# Designing a nanobody against a cyanobacterial DUF2087 protein

A tryptophan on a strand is the only aromatic residue in this site on a DUF2087 domain-containing protein from Cyanophyceae. Our binder is a 118-residue nanobody. All structures and binding effects here come from computation, with nothing measured at the bench.

Target: MIGRDQVKKMLSRLLNGGLLNRLPKKFSDTELLMASAASSFSAKQQYSEQEVNDHLVNWLRGFTDPTGLDHVTVRRCLIDLKFLLRNPSGSSYWTNEAKISSVLALEARSIHPRDVLSEIQREREARKRVARNDHE

Starting nanobody: EVQLQESGGGLVQAGGSLRLSCAASGSIAGALFLGWYRQAPGKQREVVAVIVGRDRTDYVDSVKGRFTISRDNAKNTVYLQMNSLKPEDTAVYYCNVFLEPPEISPEWGKGTLVTVSS

The two are predicted to dock like this:
């Protein structure tokens, strides 16, 4: 299982260039990102497919480019990697708490990718102001 | 199907200890995940301690070193030993047992109230 510092480092690397527009190429990065997405759902709650879609649209907002990485791709990846389970008809979805906890330490669940991106952007703006003031 | 009964809560002074029990009506030996959660008034239910697979434990920062999750498969019971209790630990405590499909994981029990007075 992966802790707070390692998750922050992974997200900083993925988001250093701005909005995420595809799933990470490296499987371990995709697995961590999917664990983080799954951890945002409520334990033991059953969701319809539309409720899963709405949750993922909201979760992805602020750190993804929706034209390149959308909620359908993320939902399929969550199912394929077994972070999200469903009944055969697809009428009900729920989280795989065992899978999430096997990948992601409890301390790391508080980290949201949009907050990591916001911090990168704030630090970048602060360095620009200091550099401009030094030249004046 | 499997049902959960939490017990062992009560009123305790800060610094005190309690041991919570979660009795399952069926086997937990093959459970993929066991967890303790708590819900304070006006807040969301949050995880505090887990056992993943056979014996790998994890805790949220606020309880590390004070709480210990354990299991007794022969009694189909999950425990939470809570030491050095603080008023901030006041909540209704619930257990979660996640069984391997196709077994149906039990629903939430009624919980057990822990009140820590200052």
């Amino acid at each position: 299982m992966i802790g707070r510092d390692q998750v922050k480092k992974m997200l900083s690397r993925l988001l250093n260039g701005g909005l995420l527009n595809r799933l990470p190429k490296k499987f371990s990065d995709t697995e961590l990102l999917m664990a983080s997405a799954a951890s945002s759902f409520s334990a033991k709650q059953q969701y319809s497919e539309q409720e899963v879609n709405d949750h993922l649209v909201n979760w992805l907002r602020g750190f993804t480019d929706p034209t390149g990485l959308d909620h359908v791709t993320v939902r399929r990846c969550l199912i394929d990697l077994k972070f999200l389970l469903r009944n055969p008809s697809g009428s009900s979805y729920w989280t795989n708490e065992a899978k999430i906890s096997s990948v992601l330490a409890l301390e790391a669940r508080s980290i949201h990718p949009r907050d990591v991106l916001s911090e990168i952007q704030r630090e970048r703006e602060a360095r620009k102001r200091v550099a401009r003031n030094d030249h004046e | 199907e499997v049902q959960l009964q939490e017990s062992g809560g009560g009123l305790v002074q800060a610094g005190g200890s309690l041991r919570l029990s979660c009795a399952a009506s069926g086997s937990i030996a093959g459970a993929l995940f066991l967890g303790w959660y708590r819900q304070a008034p006006g807040k969301q239910r949050e995880v505090v301690a887990v056992i993943v697979g056979r014996d790998r434990t994890d805790y949220v920062d606020s309880v590390k070193g004070r709480f210990t999750i354990s299991r007794d498969n022969a009694k189909n019971t999950v425990y939470l030993q809570m030491n050095s209790l603080k008023p901030e630990d006041t909540a209704v405590y619930y257990c979660n047992v996640f069984l391997e499909p196709p077994e149906i994981s039990p629903e939430w029990g009624k919980g057990t109230l822990v009140t820590v007075s200052s």

Numbering is sequential along each chain, without an antibody scheme. At the outset, binder V47, V50 and V60 surround target L106, whose backbone hydrogen-bonds to binder D58. Binder Y37 and W108 rest on the target loop carrying A43 and K44. Every edit is to the binder, and each round builds on the current lead and is compared with it.

## Round 1: R56E

Q: Is predicted binding diminished in the R56E variant?

A: Yes, greatly. In CDR2, R56 lies against target M1; with glutamate, no reliable pose emerges. A shorter, negative side chain may suit this spot poorly.

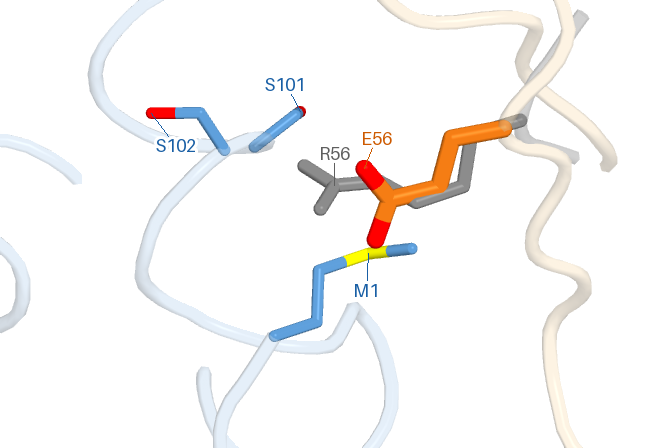
R56E near target M1, S101 and S102, with the old side chain gray, the new one orange and target residues blue. These views use one predicted model apiece and draw its polar contacts as dashes; a bond that most other predictions lack is treated as absent in the text.

## Round 2: F33H and Y59I

Q: Is modelled binding better after F33H and Y59I, or not?

A: Not. It's far worse. F33 in CDR1 covers helical target residues E97, A98 and S101, while Y59 in CDR2 grazes target L106. The variant cannot be placed confidently, and either edit could be responsible.

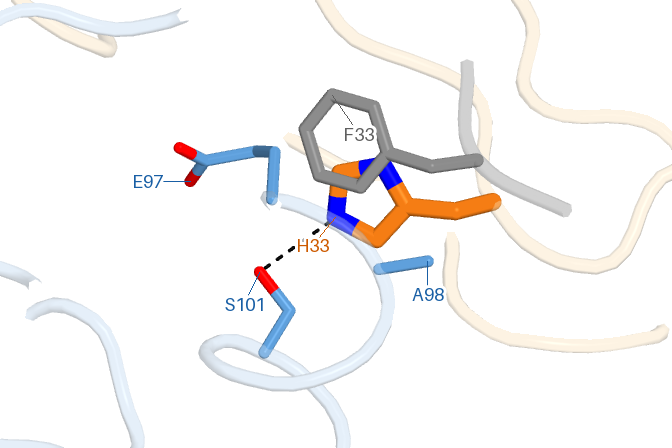
F33H beside target E97, A98 and S101.

## Round 3: F33W

Q: What is the expected binding consequence of F33W?

A: Greatly reduced binding. Phenylalanine's seat on the target helix gives way to an uncertain pose. Tryptophan is also aromatic, so its extra bulk may be the trouble.

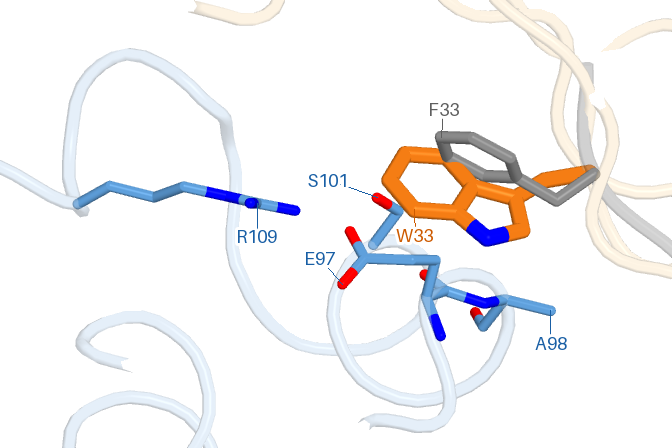
F33W laid onto the earlier pose, with target E97, A98, S101 and R109.

## Round 4: L34M and F98G

Q: Do L34M and F98G diminish predicted binding?

A: No; it is enhanced, and this becomes the current lead. Position 34 in CDR1 makes no lasting target contact either way. In CDR3, glycine gives up F98's packing against target N96 and A98. The contacts don't explain the gain, and neither edit can claim it alone.

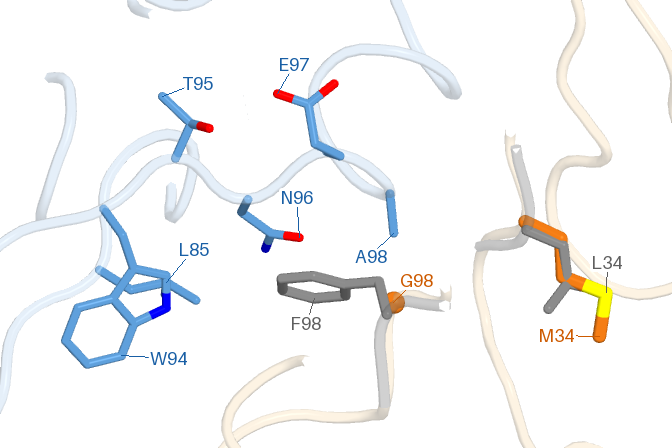
F98G and L34M, with target L85, W94 and T95 through A98.

## Round 5: F33Y and R56K

Q: Is computed binding better after F33Y and R56K, or not?

A: Better, yes, and both edits join the current lead. Tyrosine keeps a six-membered ring on target E97, A98 and S101; lysine keeps a long, positive side chain on target M1. Binder P106 loses a backbone hydrogen bond to target K44. These conservative edits show no obvious source for their joint gain.

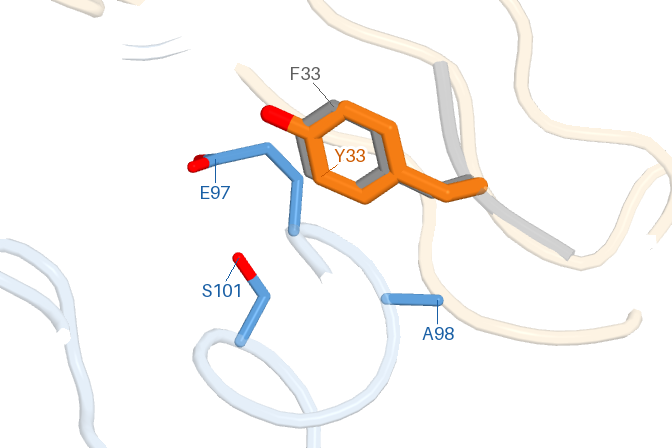
F33Y against target E97, A98 and S101.

## Round 6: P102R and P106Y

Q: What do P102R and P106Y mean for predicted binding?

A: Much reduced binding. Position 102 has no stable target contact before or after. P106 packs against target K44, whereas tyrosine only brushes K44 and Q46. Looser packing could matter, as could removing two stiffening prolines from CDR3.

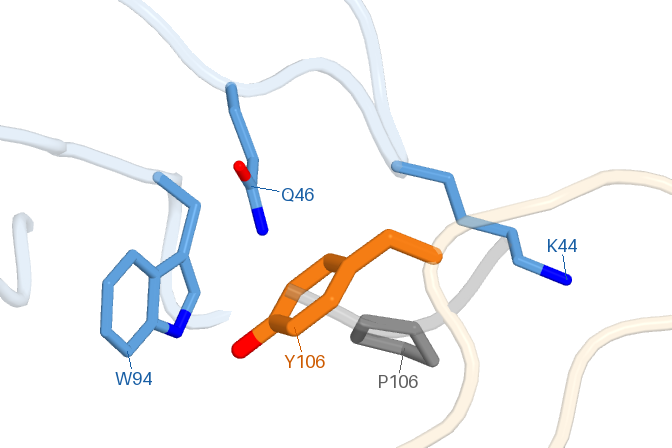
P106Y near target K44, Q46 and W94.

## Round 7: Y33W

Q: Is modelled binding diminished in the Y33W variant?

A: Yes, sharply. Tryptophan still covers target E97 and A98, and trades packing on S101 for a hydrogen bond. A new hydrogen bond is no guarantee: as in round 3, the double ring probably fits the helix less well.

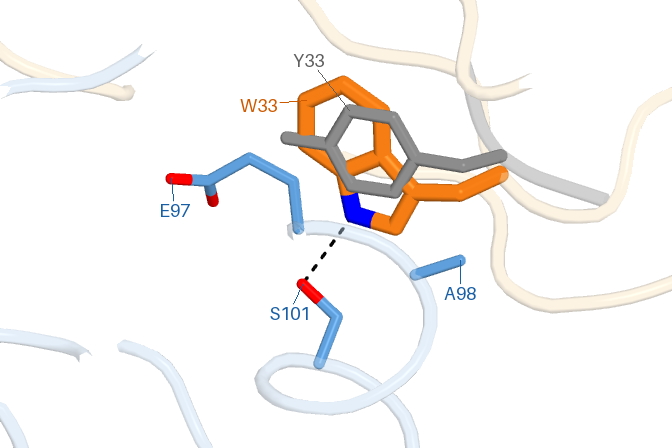
Y33W against target E97, A98 and S101.

## Round 8: K56P and P102S

Q: Is predicted binding better after K56P and P102S, or not?

A: Not. It's much worse, with no dependable pose. K56 had rested on target M1, while P102 had no regular partner. Proline removes lysine's reach and charge, but both edits could also reshape their loops.

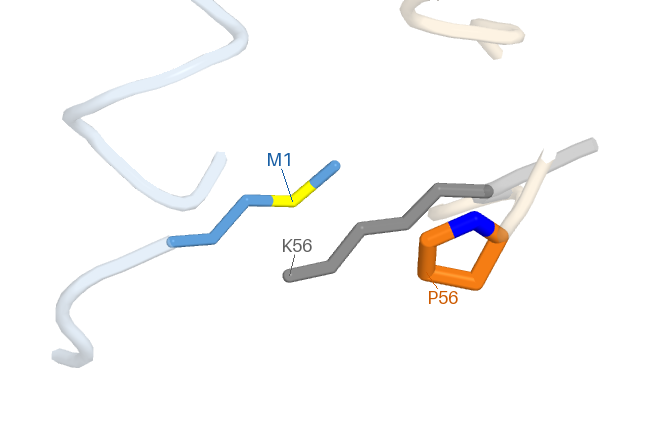
K56P laid onto the earlier pose, near target M1.

## Round 9: P106M

Q: What is the computed binding consequence of P106M?

A: Enhanced binding, so the current lead takes M106. Proline touched only target K44; methionine also reaches Q45, Q46 and W94. Its flexible, nonpolar chain seems to fill the space between loop and tryptophan, outweighing a lost salt bridge from binder K64 to target E107.

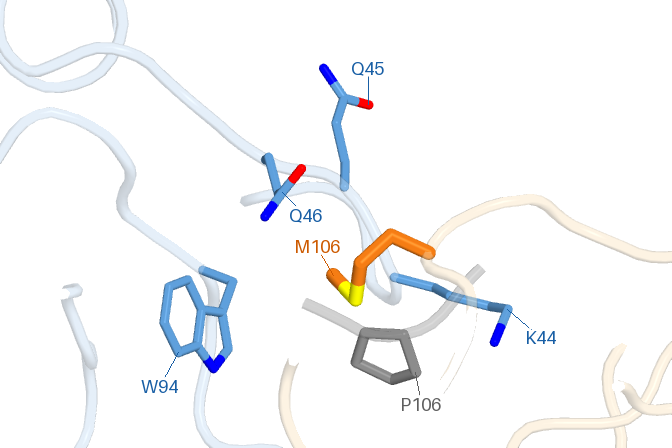
P106M among target K44, Q45, Q46 and W94.

## Round 10: N96H and I104V

Q: Do N96H and I104V diminish expected binding?

A: Yes, severely. In CDR3, position 96 switches from target K44 to E97, and position 104 loses its faint touch on K44. Binder Y37 gains a hydrogen bond to target E97, but binder R45 nears the like-charged K44. Binder E100 and P101 also leave target L85 and W94, respectively, and losing these strand contacts may contribute.

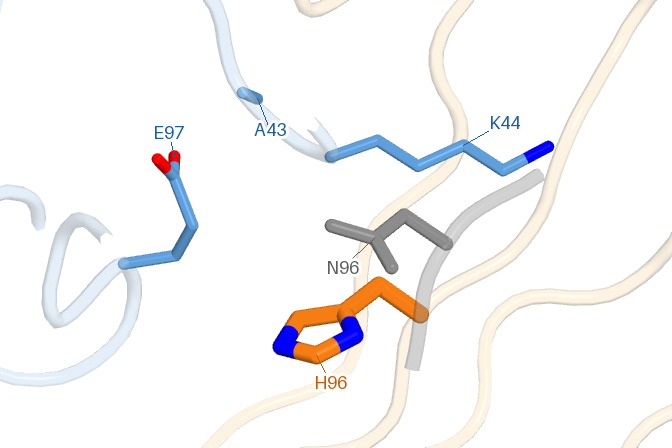
N96H near target A43, K44 and E97.

## Round 11: Y33W and M106R

Q: Is modelled binding better after Y33W and M106R, or not?

A: Not. It's far worse. W33 again hydrogen-bonds to target S101. Arginine keeps only target Q46 of methionine's four partners, and both strand contacts disappear. Since Y33W is costly alone, arginine's share is unclear.

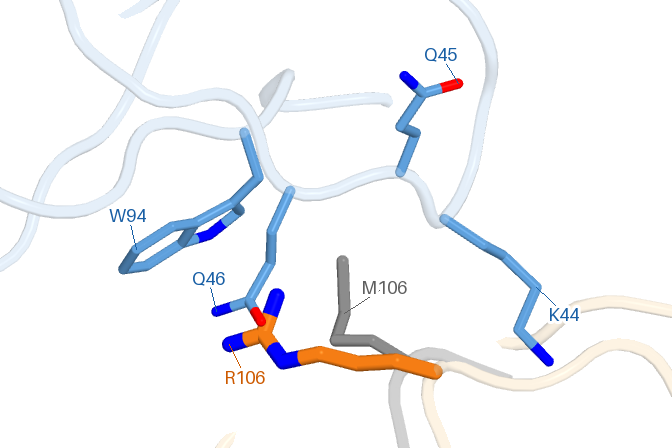
M106R with target K44, Q45, Q46 and W94.

## Round 12: Y59W and S105Q

Q: How do Y59W and S105Q affect predicted binding?

A: They reduce it greatly. Position 59 still only skims target L106. In CDR3, S105's backbone hydrogen bond to target K44 gives way to glutamine bonding with Q46 and packing on W94. Binder E100 and P101 leave the strands and M106 leaves target Q45, suggesting that glutamine displaces its neighbours.

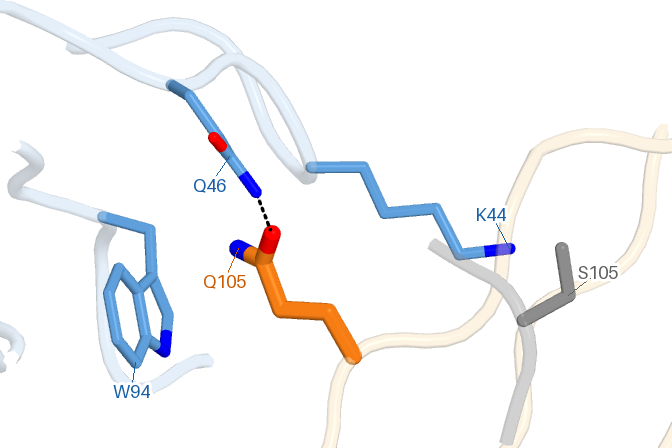
S105Q near target K44, Q46 and W94, with the old binder laid onto the new pose.

## Round 13: P101H

Q: Is computed binding diminished in the P101H variant?

A: Yes, diminished. Proline lies on target W94, while histidine finds no lasting partner and binder E100 leaves target L85. The salt bridge from binder K64 returns without compensating. Proline's rigid ring probably both packs on the tryptophan and holds CDR3 in shape.

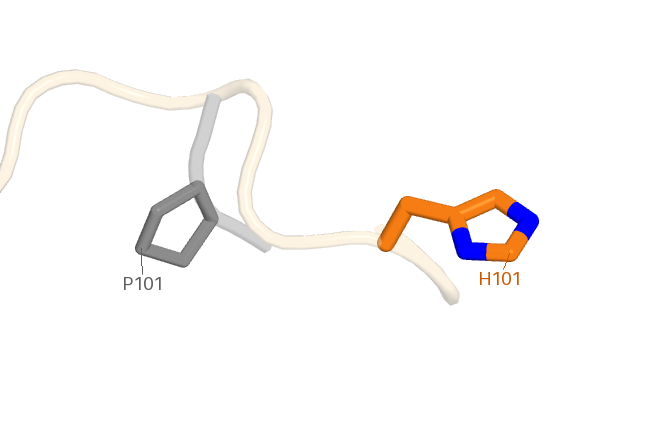
P101H, with the old binder laid onto the new pose and no target residue close enough to draw.

## Round 14: Y33E and N96T

Q: Is expected binding better after Y33E and N96T, or not?

A: Not. It's much worse. Glutamate keeps target E97 and A98 but loses S101, and plausibly repels E97. Threonine still touches target K44, yet binder S105's hydrogen bond there and both strand contacts vanish. The blame cannot be divided.

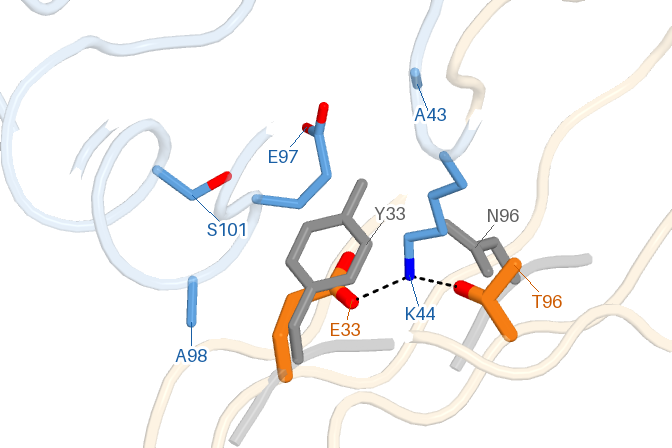
Y33E and N96T, with target A43, K44, E97, A98 and S101.

## Round 15: Y33K and M106Q

Q: What is the modelled binding consequence of Y33K with M106Q?

A: Greatly reduced binding, without a trustworthy pose. The ring on the target helix and the methionine beside target W94 both become polar chains, perhaps weakening two packing sites at once.

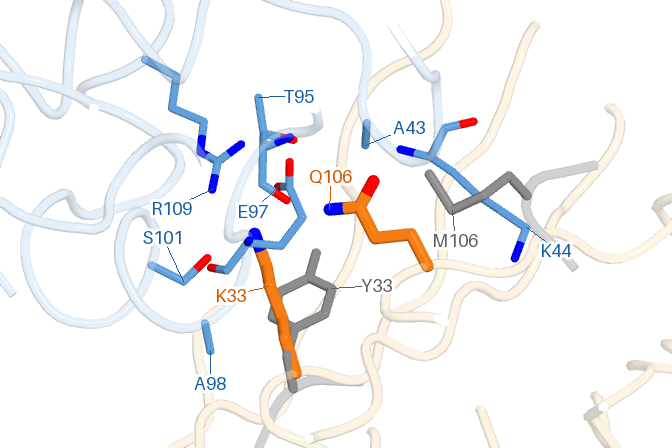
M106Q and Y33K laid onto the earlier pose, with target residues including K44, E97, A98 and S101.

## Round 16: I104V and S105G

Q: Do I104V and S105G diminish predicted binding?

A: Yes, diminished. Valine loses isoleucine's light touch on target K44, although glycine keeps the backbone hydrogen bond. Binder P102 replaces E100 on target L85, P101 leaves target W94, and M106 leaves target Q46. CDR3 appears to settle less favorably.

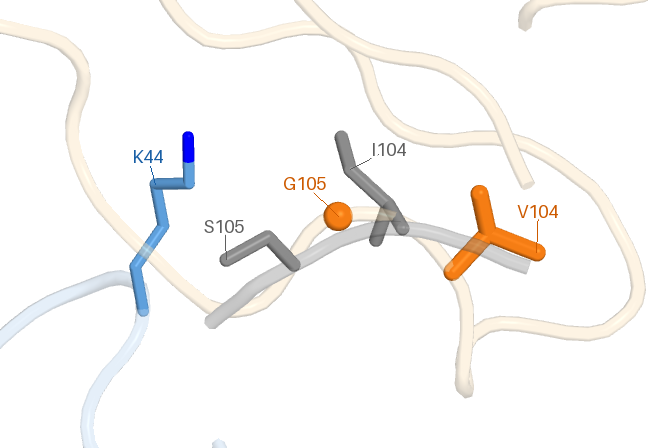
S105G and I104V near target K44.

## Round 17: N96F and S105M

Q: Is computed binding better after N96F and S105M, or not?

A: Not. It's far worse, and the pose shifts. Both positions let go of target K44, with methionine moving onto Q46 and W94. Binder Y37 leaves target A43, and E100 and P101 leave the strands. These larger side chains may not fit the earlier arrangement.

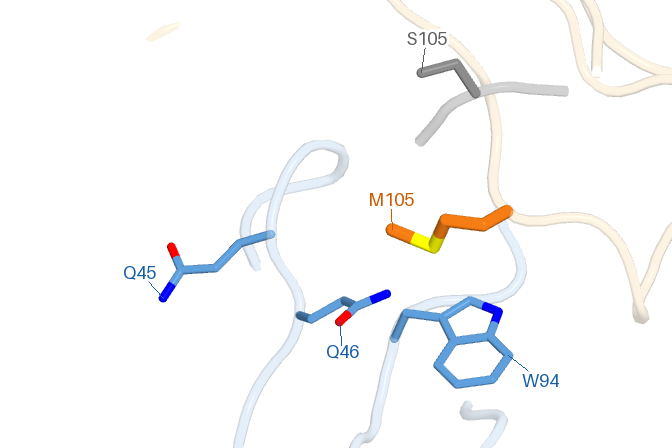
S105M near target Q45, Q46 and W94, with the old binder laid onto the new pose.

## What this target wants

The best design comes from round 9 and carries F33Y, L34M, R56K, F98G and P106M. Its predicted binding is far better than the start's, and its interface is modelled with confidence.

Final nanobody: EVQLQESGGGLVQAGGSLRLSCAASGSIAGALYMGWYRQAPGKQREVVAVIVGRDKTDYVDSVKGRFTISRDNAKNTVYLQMNSLKPEDTAVYYCNVGLEPPEISMEWGKGTLVTVSS

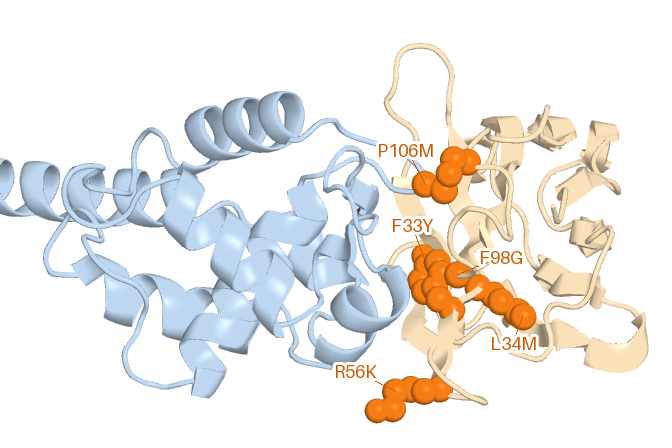
The final complex, with the target pale blue, the binder pale orange and changed side chains as orange spheres.

The predictions favor tyrosine or phenylalanine at binder position 33, over target E97, A98 and S101, and a long, positive side chain at 56, beside target M1. The binder's valines and D58 around target L106 persist, though no round edits them.

In CDR3, they favor flexible, nonpolar methionine at 106, bridging the target's K44 loop and W94, and proline at 101 against W94. The compact binder residues N96 and S105 appear worth keeping beside target K44, although they are only edited in pairs.

They disfavor tryptophan at binder position 33, glutamate at 56 and histidine at 101, each tested alone. Paired edits also caution against charge at 33, bulk at 105, and new contacts that come at the cost of CDR3's hold on target L85 and W94.